# Nanobody substitutions at the surface of a Methanocalculus response regulator

A strand tyrosine, offering both an aromatic ring and an accessible backbone, marks the site studied on the target, a response regulator from Methanocalculus sp. (possibly a single domain of it). Every structure and binding outcome here comes from prediction, not measurement.

Target sequence: MTANRIWIVEDEAIIALDLKKRLETRGFVISGISDTGVDAIDKIRKHQPNLILMDITLKGDMDGINAGEIIRSEMMIPIIYLTAYSDEQTLERAMITQPYGYISKPFLEEELFSTITTAIREHSMREMGLTGI

Starting nanobody (VHH): EVQLVESGGGVVQPGGSLRLSCVASRISSRLLQVAWYRQTPGNQRDWLATITFGGFTNYADSVKGRFTVSRDNAKNTVYLQMNSLRPEDTALYYCRDALLGYWGQGTLVTVSS

Predicted complex (target, then binder):
């Protein structure tokens, strides 16, 4: 019952470290931080966190949604997307990866923590078969 | 372009109840994730509750047990049911979705003796 290991995927280092500090203060464990989608996929395969916070916008050719597609095709780890600015087309792309939710930047702390907690709880219930197959 | 319109605000006595509505247009209910906030003059907006596109809910401690968020996907509407209202609940109430990140004009709730 200690499903609180979070992986952060964010290419702005100051934002990633600030997010790590805030989550750790609230009792989450930050298993790692990736600044590219490719690194995230490789590291998440190895470390198997309980939840991924994924910035939609990442530097390079692979955005967060592309990374999320690959992760969801291989692993049953819940994803919450971080977005600074979104349109309906971008959200429709993201929905194909079946995320547990979205969090808008800049983060409102209580909203962020509540969304993460709900996603972990919902995912745990599905693994135990409490909400169906 | 997505639009959210809040309604249902008004004047109510302490201990009373009020239901706010957030009607969404130009977005599918499958994509709709709504959070409720409130703001008093001179303060930052406080998060109150979120309902995800899958129907899961979370609440701020200050309103847990008194406020309930729900959704009606057929009407593309999210509700905030507010019970046991107190004078400190007097505020401008807003709904927001994850898509735009914009704030509407809100709906005023006044709880007065």
């Amino acid at each position: 019952m200690t499903a609180n290991r979070i992986w952060i995927v964010e290419d702005e280092a100051i934002i990633a470290l600030d997010l790590k500090k805030r989550l750790e203060t609230r009792g989450f464990v930050i298993s790692g931080i990736s600044d590219t989608g490719v690194d995230a996929i490789d590291k998440i395969r190895k470390h198997q966190p309980n939840l991924i916070l994924m910035d939609i916008t990442l530097k390079g050719d692979m955005d967060g949604i592309n990374a999320g597609e690959i992760i969801r095709s291989e692993m049953m780890i819940p994803i919450i997307y971080l977005t600074a600015y979104s349109d309906e087309q971008t959200l429709e792309r993201a929905m194909i990866t079946q995320p547990y939710g979205y969090i808008s930047k800049p983060f409102l702390e209580e909203e962020l923590f509540s969304t993460i907690t709900t996603a972990i709880r919902e995912h745990s219930m599905r693994e135990m078969g409490l909400t169906g197959i | 372009e997505v639009q959210l319109v809040e309604s249902g605000g008004g004047v109510v006595q302490p201990g009373g109840s009020l239901r706010l509505s957030c009607v969404a247009s130009r977005i599918s209910s499958r994509l709709l994730q709504v959070a409720w906030y409130r703001q008093t003059p001179g303060n930052q907006r406080d998060w109150l509750a979120t309902i995800t596109f899958g129907g899961f809910t979370n609440y701020a401690d200050s309103v847990k047990g008194r406020f309930t968020v729900s959704r009606d996907n057929a009407k593309n509407t999210v509700y905030l049911q507010m019970n046991s209202l107190r004078p400190e609940d007097t505020a401008l109430y807003y709904c927001r979705d994850a898509l735009l990140g914009y704030w509407g004009q809100g709906t005023l709730v006044t709880v007065s003796s």

Residues are numbered sequentially along each chain, not by an antibody scheme. In the starting model, binder Q33 hydrogen-bonds to the backbone of that tyrosine, target Y102. On one side, binder L31 and L99 meet the target helix carrying L91 and M95. On the other, binder W47 and N58 meet the target helix carrying E111, S114 and T118. Each design is made from, and compared with, the best so far, called the template.

## CDR1 and its surroundings

Design 1 combines L31→I in CDR1 with F53→Y in CDR2. Binder L31 rests against target E88, L91, E92 and M95, and F53 against target M95, P99, G101 and Y102. The predicted effect on binding is about neutral, and the template stays. The binder shifts, I31 has no lasting contact and Y53 keeps only target M95. Binder R30 and L32 also reach that methionine, which may offset the losses.

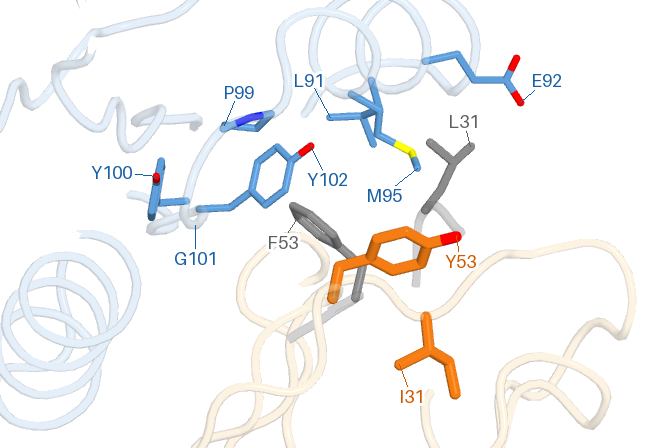
L31→I and F53→Y near target L91, M95 and Y102, with old side chains gray, new ones orange and target residues blue. The close-ups each come from a single predicted structure, whose polar contacts are dashed; the text follows the consensus of the predictions, so the two can differ.

Design 2 makes I27→N and S28→Y, at CDR1 positions that only graze target E88. The pair leaves predicted binding essentially level and is not kept. N27 lacks a stable contact, and Y28 remains peripheral. Binder L31 and Y37 lose some packing while R30, L32 and Q33 gain contacts, possibly an even exchange.

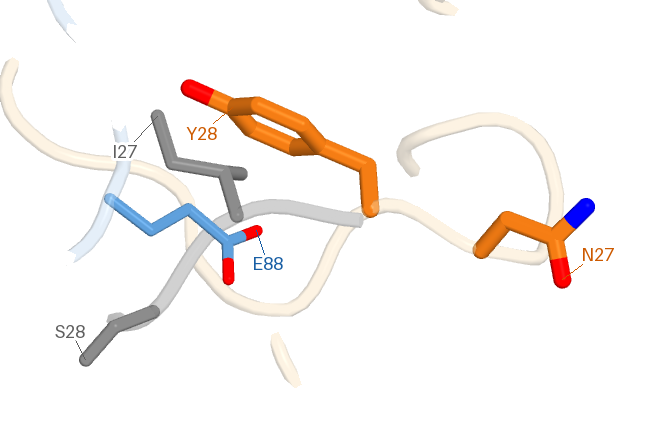
I27→N and S28→Y beside target E88, with the old binder superimposed on the new pose.

Design 3 alters the binder by I27→L, near target E88, and Q33→M, at the hydrogen bond to the target Y102 backbone. Its modelled grip is greatly loosened. No reliable bound arrangement emerges. A methionine side chain cannot reproduce the amide's hydrogen bond, a plausible cause, although neither substitution is tested alone.

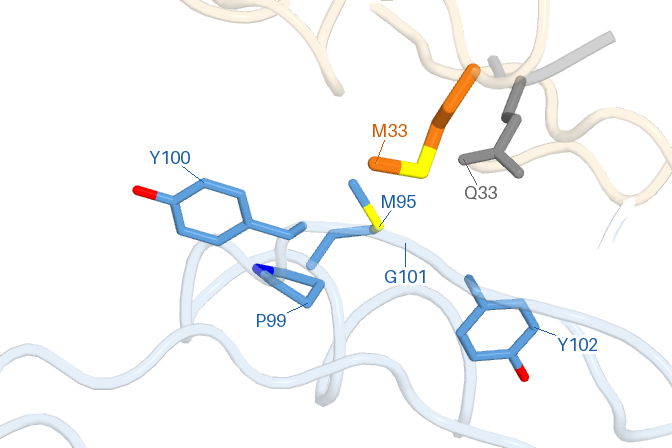
Q33→M near target Y100, G101 and Y102.

## CDR2 and the helix bearing target T118

Design 4 makes T52→E, replacing a CDR2 threonine that brushes target Y100. The computed effect is detrimental. E52 makes only glancing contact with target Y100, G101 and T115, so its carboxylate may lose water without gaining a positive partner.

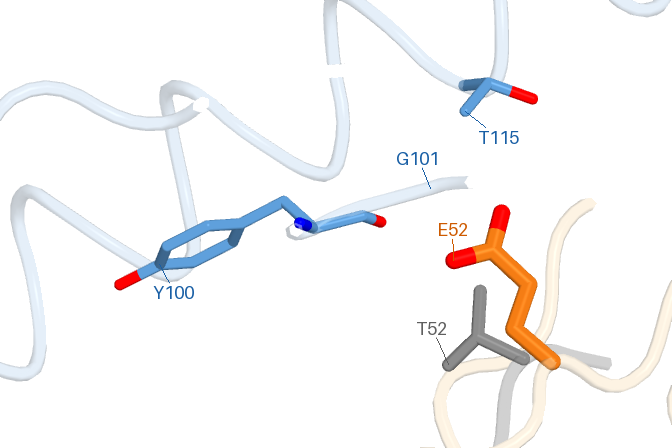
T52→E beside target Y100, G101 and T115.

Design 5 makes T52→F at the same lightly engaged position. This pushes predicted binding upward, and the design becomes the template. F52 lies against target T115 and T118, while binder N58 gives up its packing against the latter. The ring probably fills space that threonine leaves open, and suits the target's threonine methyl groups better than glutamate does.

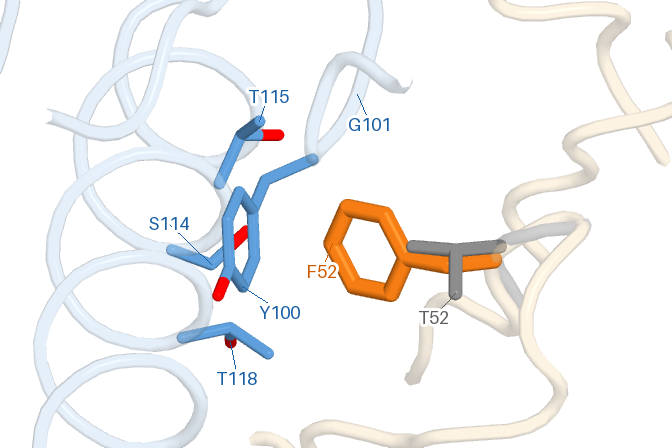
T52→F among target G101, T115 and T118.

Design 6 combines A35→M with N58→T. Binder A35 scarcely reaches target E111, and N58 hydrogen-bonds to target T118. The predicted grip is much weaker. M35 remains marginal, and T58 trades the hydrogen bond for packing against target S114 and T115. Either the bulkier methionine or the branched threonine may fit poorly, but the contacts, which include gains elsewhere, do not explain so large a drop.

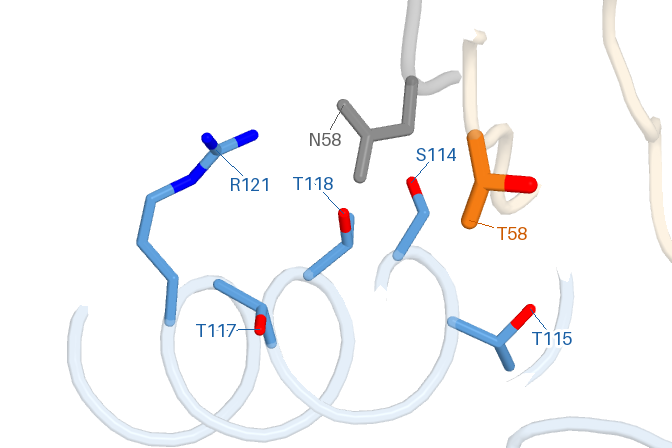
N58→T near target S114, T115 and T118.

Design 7 pairs N58→G, removing that same bond to target T118, with L100→Y in CDR3, where the leucine contacts target S86. The predicted effect is favorable, and both substitutions enter the template. G58 only skims target T118, and binder Y100 lightly meets target S86, D87, E88 and S104. Glycine may leave more room for binder F52, and tyrosine may cover more polar surface, but this design cannot separate their contributions.

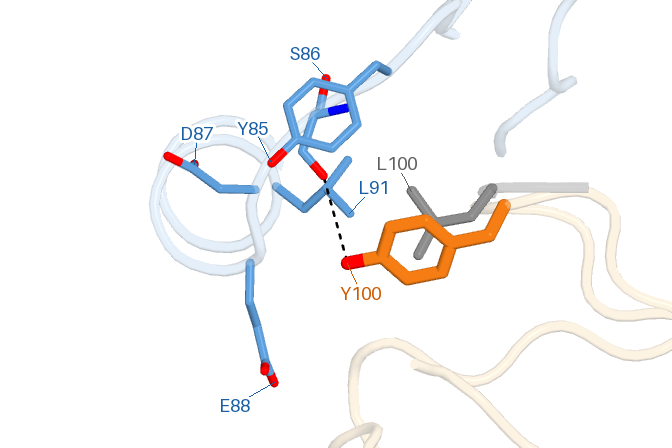
Binder L100→Y beside target S86, D87 and E88.

## CDR3 and the neighboring loops

Design 8 makes L31→M, replacing the leucine seated against target E88, L91, E92 and M95. It pushes computed binding sharply downward. M31 retains only target E92 and M95, and the binder shifts. Losses include the backbone hydrogen bond from binder S28 to target E88 and the packing of binder R96 against target L108. In this template, leucine's branched shape seems to help hold the binder in position.

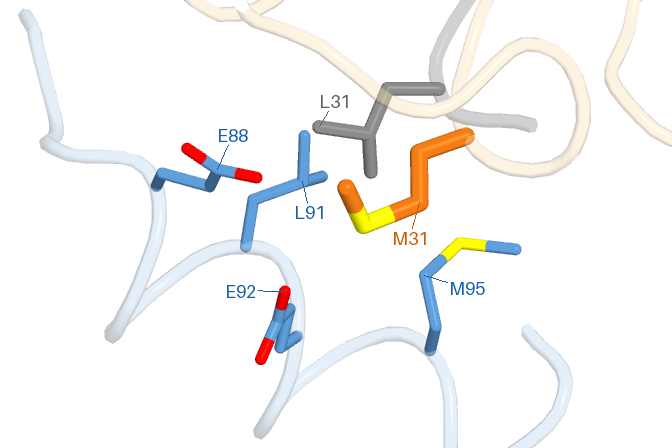
L31→M against target E88, L91, E92 and M95.

Design 9 introduces I27→N and Y100→T. Binder I27 grazes target E88, and binder Y100 skirts target S86, D87, E88 and S104. The modelled grip loosens greatly. Neither new residue holds a contact, and the binder moves, drawing L31 off target E88 and L91 while Y37 and W47 meet target E111. Because I27→N is tolerated in design 2, losing the tyrosine is the likelier cause, though the backgrounds differ.

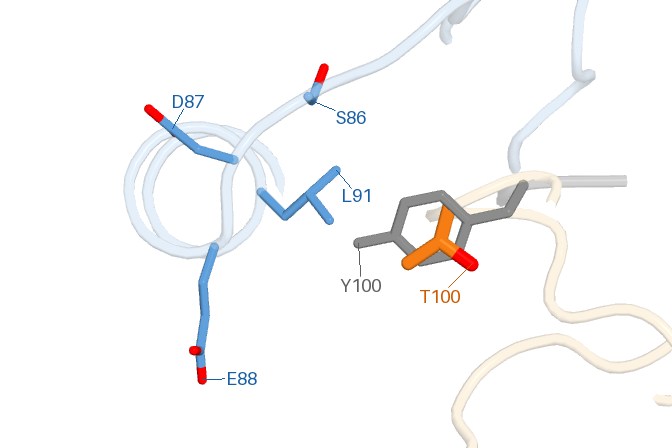
Binder Y100→T near target S86, D87 and E88.

Design 10 combines G58→Y with R96→V. Binder G58 lies just within reach of target T118, while R96, in CDR3, rests on target L108 and forms a salt bridge with E111. The predicted effect is strongly detrimental. The binder cannot be placed with confidence. Valine lacks arginine's charge and reach, and tyrosine may crowd the helix, so either could be responsible.

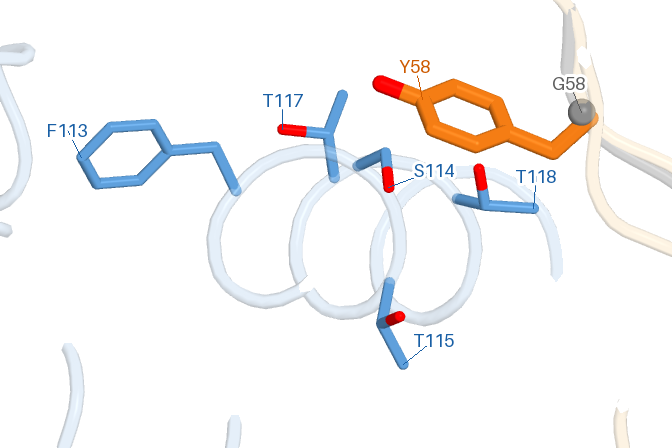
G58→Y near target S114, T117 and T118, with the variant superimposed on the template's pose.

Design 11 pairs G58→Q with R96→V, again changing the residues facing target T118, L108 and E111. Predicted binding falls steeply. Once more there is no dependable pose. The shared loss of the salt bridge is a reasonable suspect, but both designs also add a side chain at binder position 58.

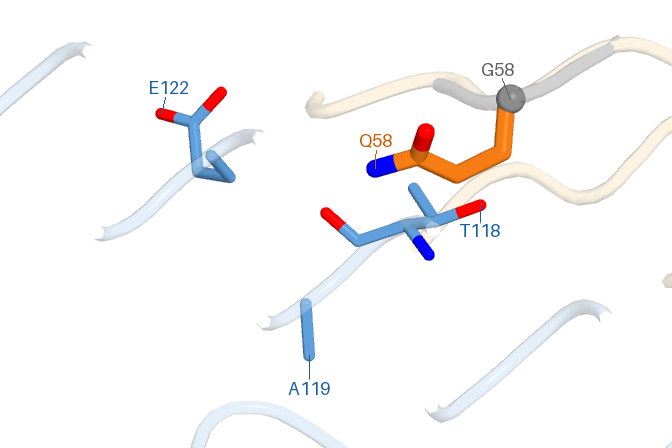
G58→Q near target T118, A119 and E122, with the variant superimposed on the template's pose.

Design 12 alters the binder by L31→M and L99→F. Binder L31 contacts target E88, L91, E92 and M95, and L99 contacts target L91 and Y102. The predicted grip tightens, and both substitutions are carried forward. M31 has no persistent contact, but F99 nestles among target T83, S86, L91 and Y102, and its backbone hydrogen-bonds to T83. Since L31→M alone is harmful on the same template, the gain traces to L99→F. The larger ring plausibly anchors this side well enough to make binder L31 dispensable.

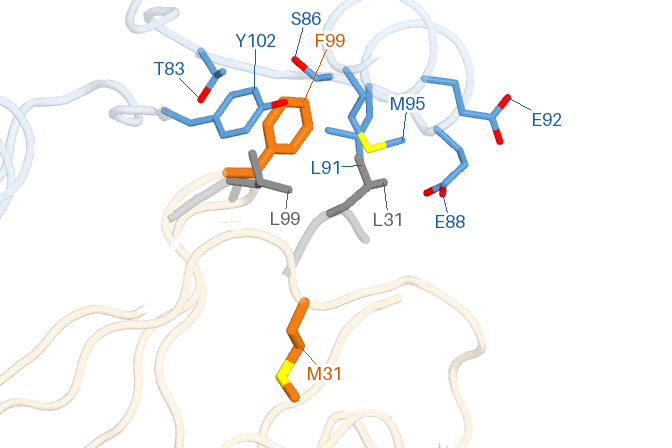
L99→F and L31→M with target T83, S86, L91, M95 and Y102.

## The CDR2 face and the central strand

Design 13 makes G58→N, restoring the starting residue where glycine lightly touches target T118 and R121. The computed effect is strongly unfavorable. N58 hydrogen-bonds to target T118 and the S114 backbone, yet binder F52 loses its packing against target G101, and binder R96 its packing against target E111. With F52 present, a side chain here seems to cost more in overall fit than its hydrogen bonds return.

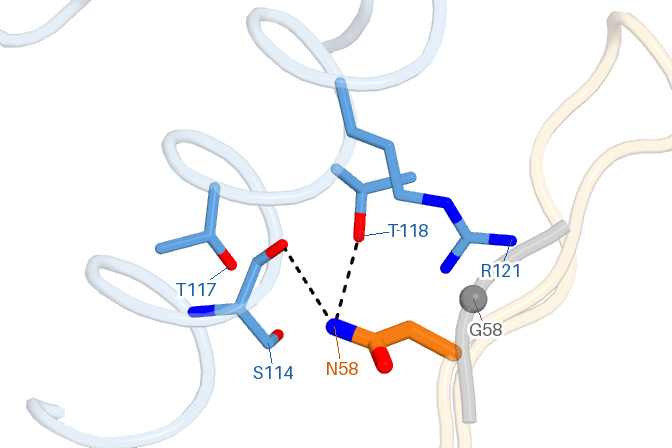
G58→N beside target S114, T118 and R121.

Design 14 combines Q33→H with F56→N. Binder Q33 lies against target Y102 and bonds to its backbone, while F56 covers target Y100, T118 and E122. The pair drives predicted binding far downward. No trustworthy complex results. Histidine may miss the hydrogen-bond geometry, and asparagine offers little nonpolar surface, but their shares of the loss are unknown.

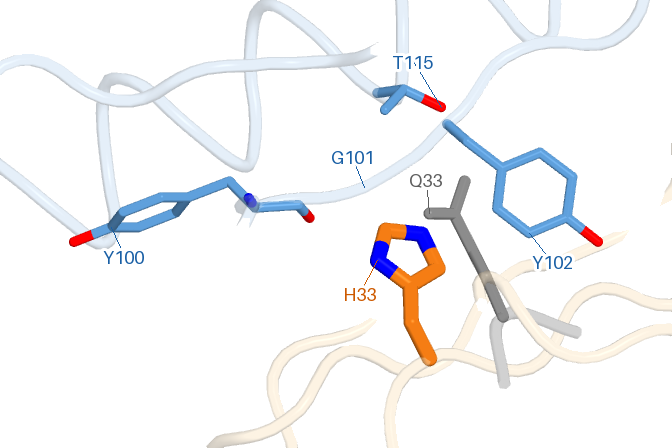
Q33→H near target G101, Y102 and T115.

Design 15 makes F52→H and F56→V. Binder F52 contacts target G101, T115 and T118, and F56 contacts target Y100, T118 and E122. The expected grip is much looser. Each replacement reaches only target T118, and binder R96 loses its packing against target E111. The phenylalanines probably form a broad nonpolar surface that a polar ring and a short side chain together cannot match.

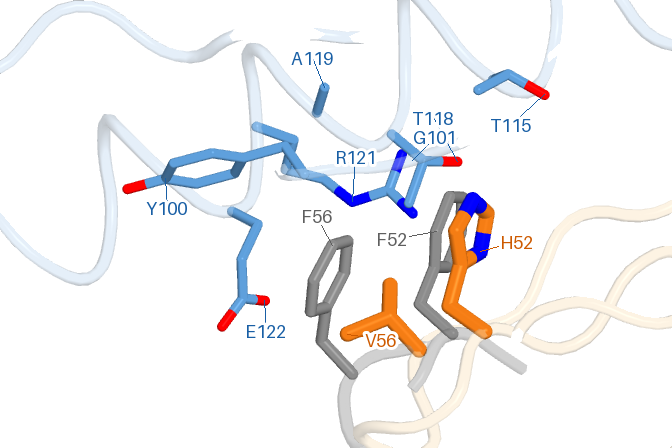
F52→H and F56→V among target Y100, G101, T115, T118 and E122.

Design 16 makes F56→D alone, removing the ring from target Y100, T118 and E122. The predicted effect is detrimental. D56 gains a hydrogen bond to target Y100 and a salt bridge with R126, but sits against the negatively charged E122. Binder F52 and R96 also lose contacts. Repulsion and lost packing likely outweigh the new polar bonds.

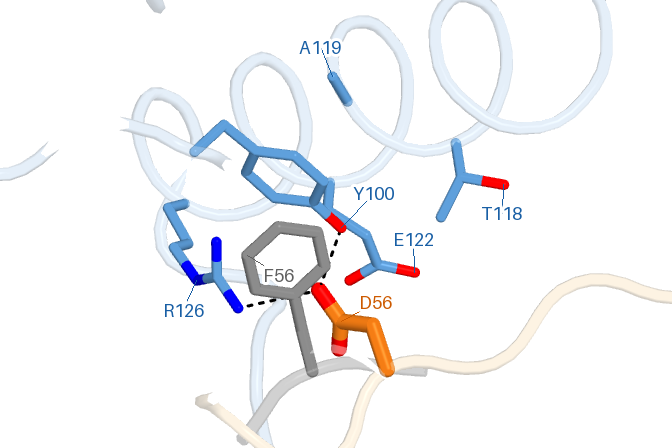
F56→D near target Y100, E122 and R126.

Design 17 makes F53→M, at a position that now leans on target M95. It moves predicted binding upward and is kept. M53 contacts target Y102 instead. Flexible, sulfur-containing methionine often sits well against aromatic rings, which may account for the gain.

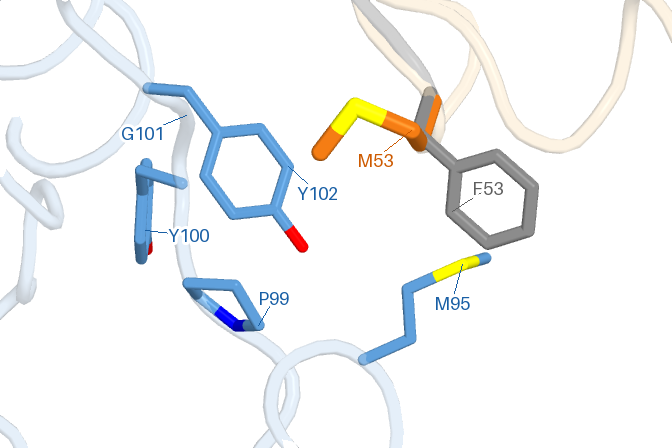
F53→M beside target M95, P99 and Y102.

## The assembled interface

Design 17 is the best overall, carrying L31→M, T52→F, F53→M, N58→G, L99→F and L100→Y. Its predicted binding is far better than that of the starting nanobody, and its interface is modelled with confidence.

Final sequence: EVQLVESGGGVVQPGGSLRLSCVASRISSRMLQVAWYRQTPGNQRDWLATIFMGGFTGYADSVKGRFTVSRDNAKNTVYLQMNSLRPEDTALYYCRDAFYGYWGQGTLVTVSS

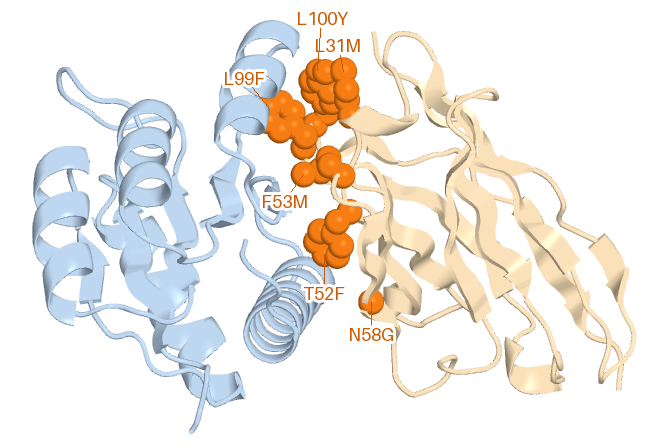
The whole final complex, with the target pale blue, the binder pale orange and side chains that differ from the start as orange spheres.

The predictions favor a binder that surrounds target Y102 with nonpolar side chains while bonding to the backbone of its strand. Binder M53, A98 and F99 supply the packing, Q33 bonds to the target Y102 backbone, and A98 pairs backbone to backbone with target S104. Nearby, tyrosine appears preferable to threonine at binder position 100. Binder M31 contacts target L91, E92 and M95 in the final model, but is tolerated only in designs that also have F99.

Along the helix bearing target T118, the predictions favor phenylalanine at binder positions 52 and 56, with glycine at 58. A long, positive side chain at binder position 96 suits target L108 and E111, although R96, like Q33, is changed only alongside other substitutions. The predictions disfavor acidic residues at binder positions 52 and 56, a side chain at 58 once F52 is present, and trading broad aromatic packing for extra polar bonds.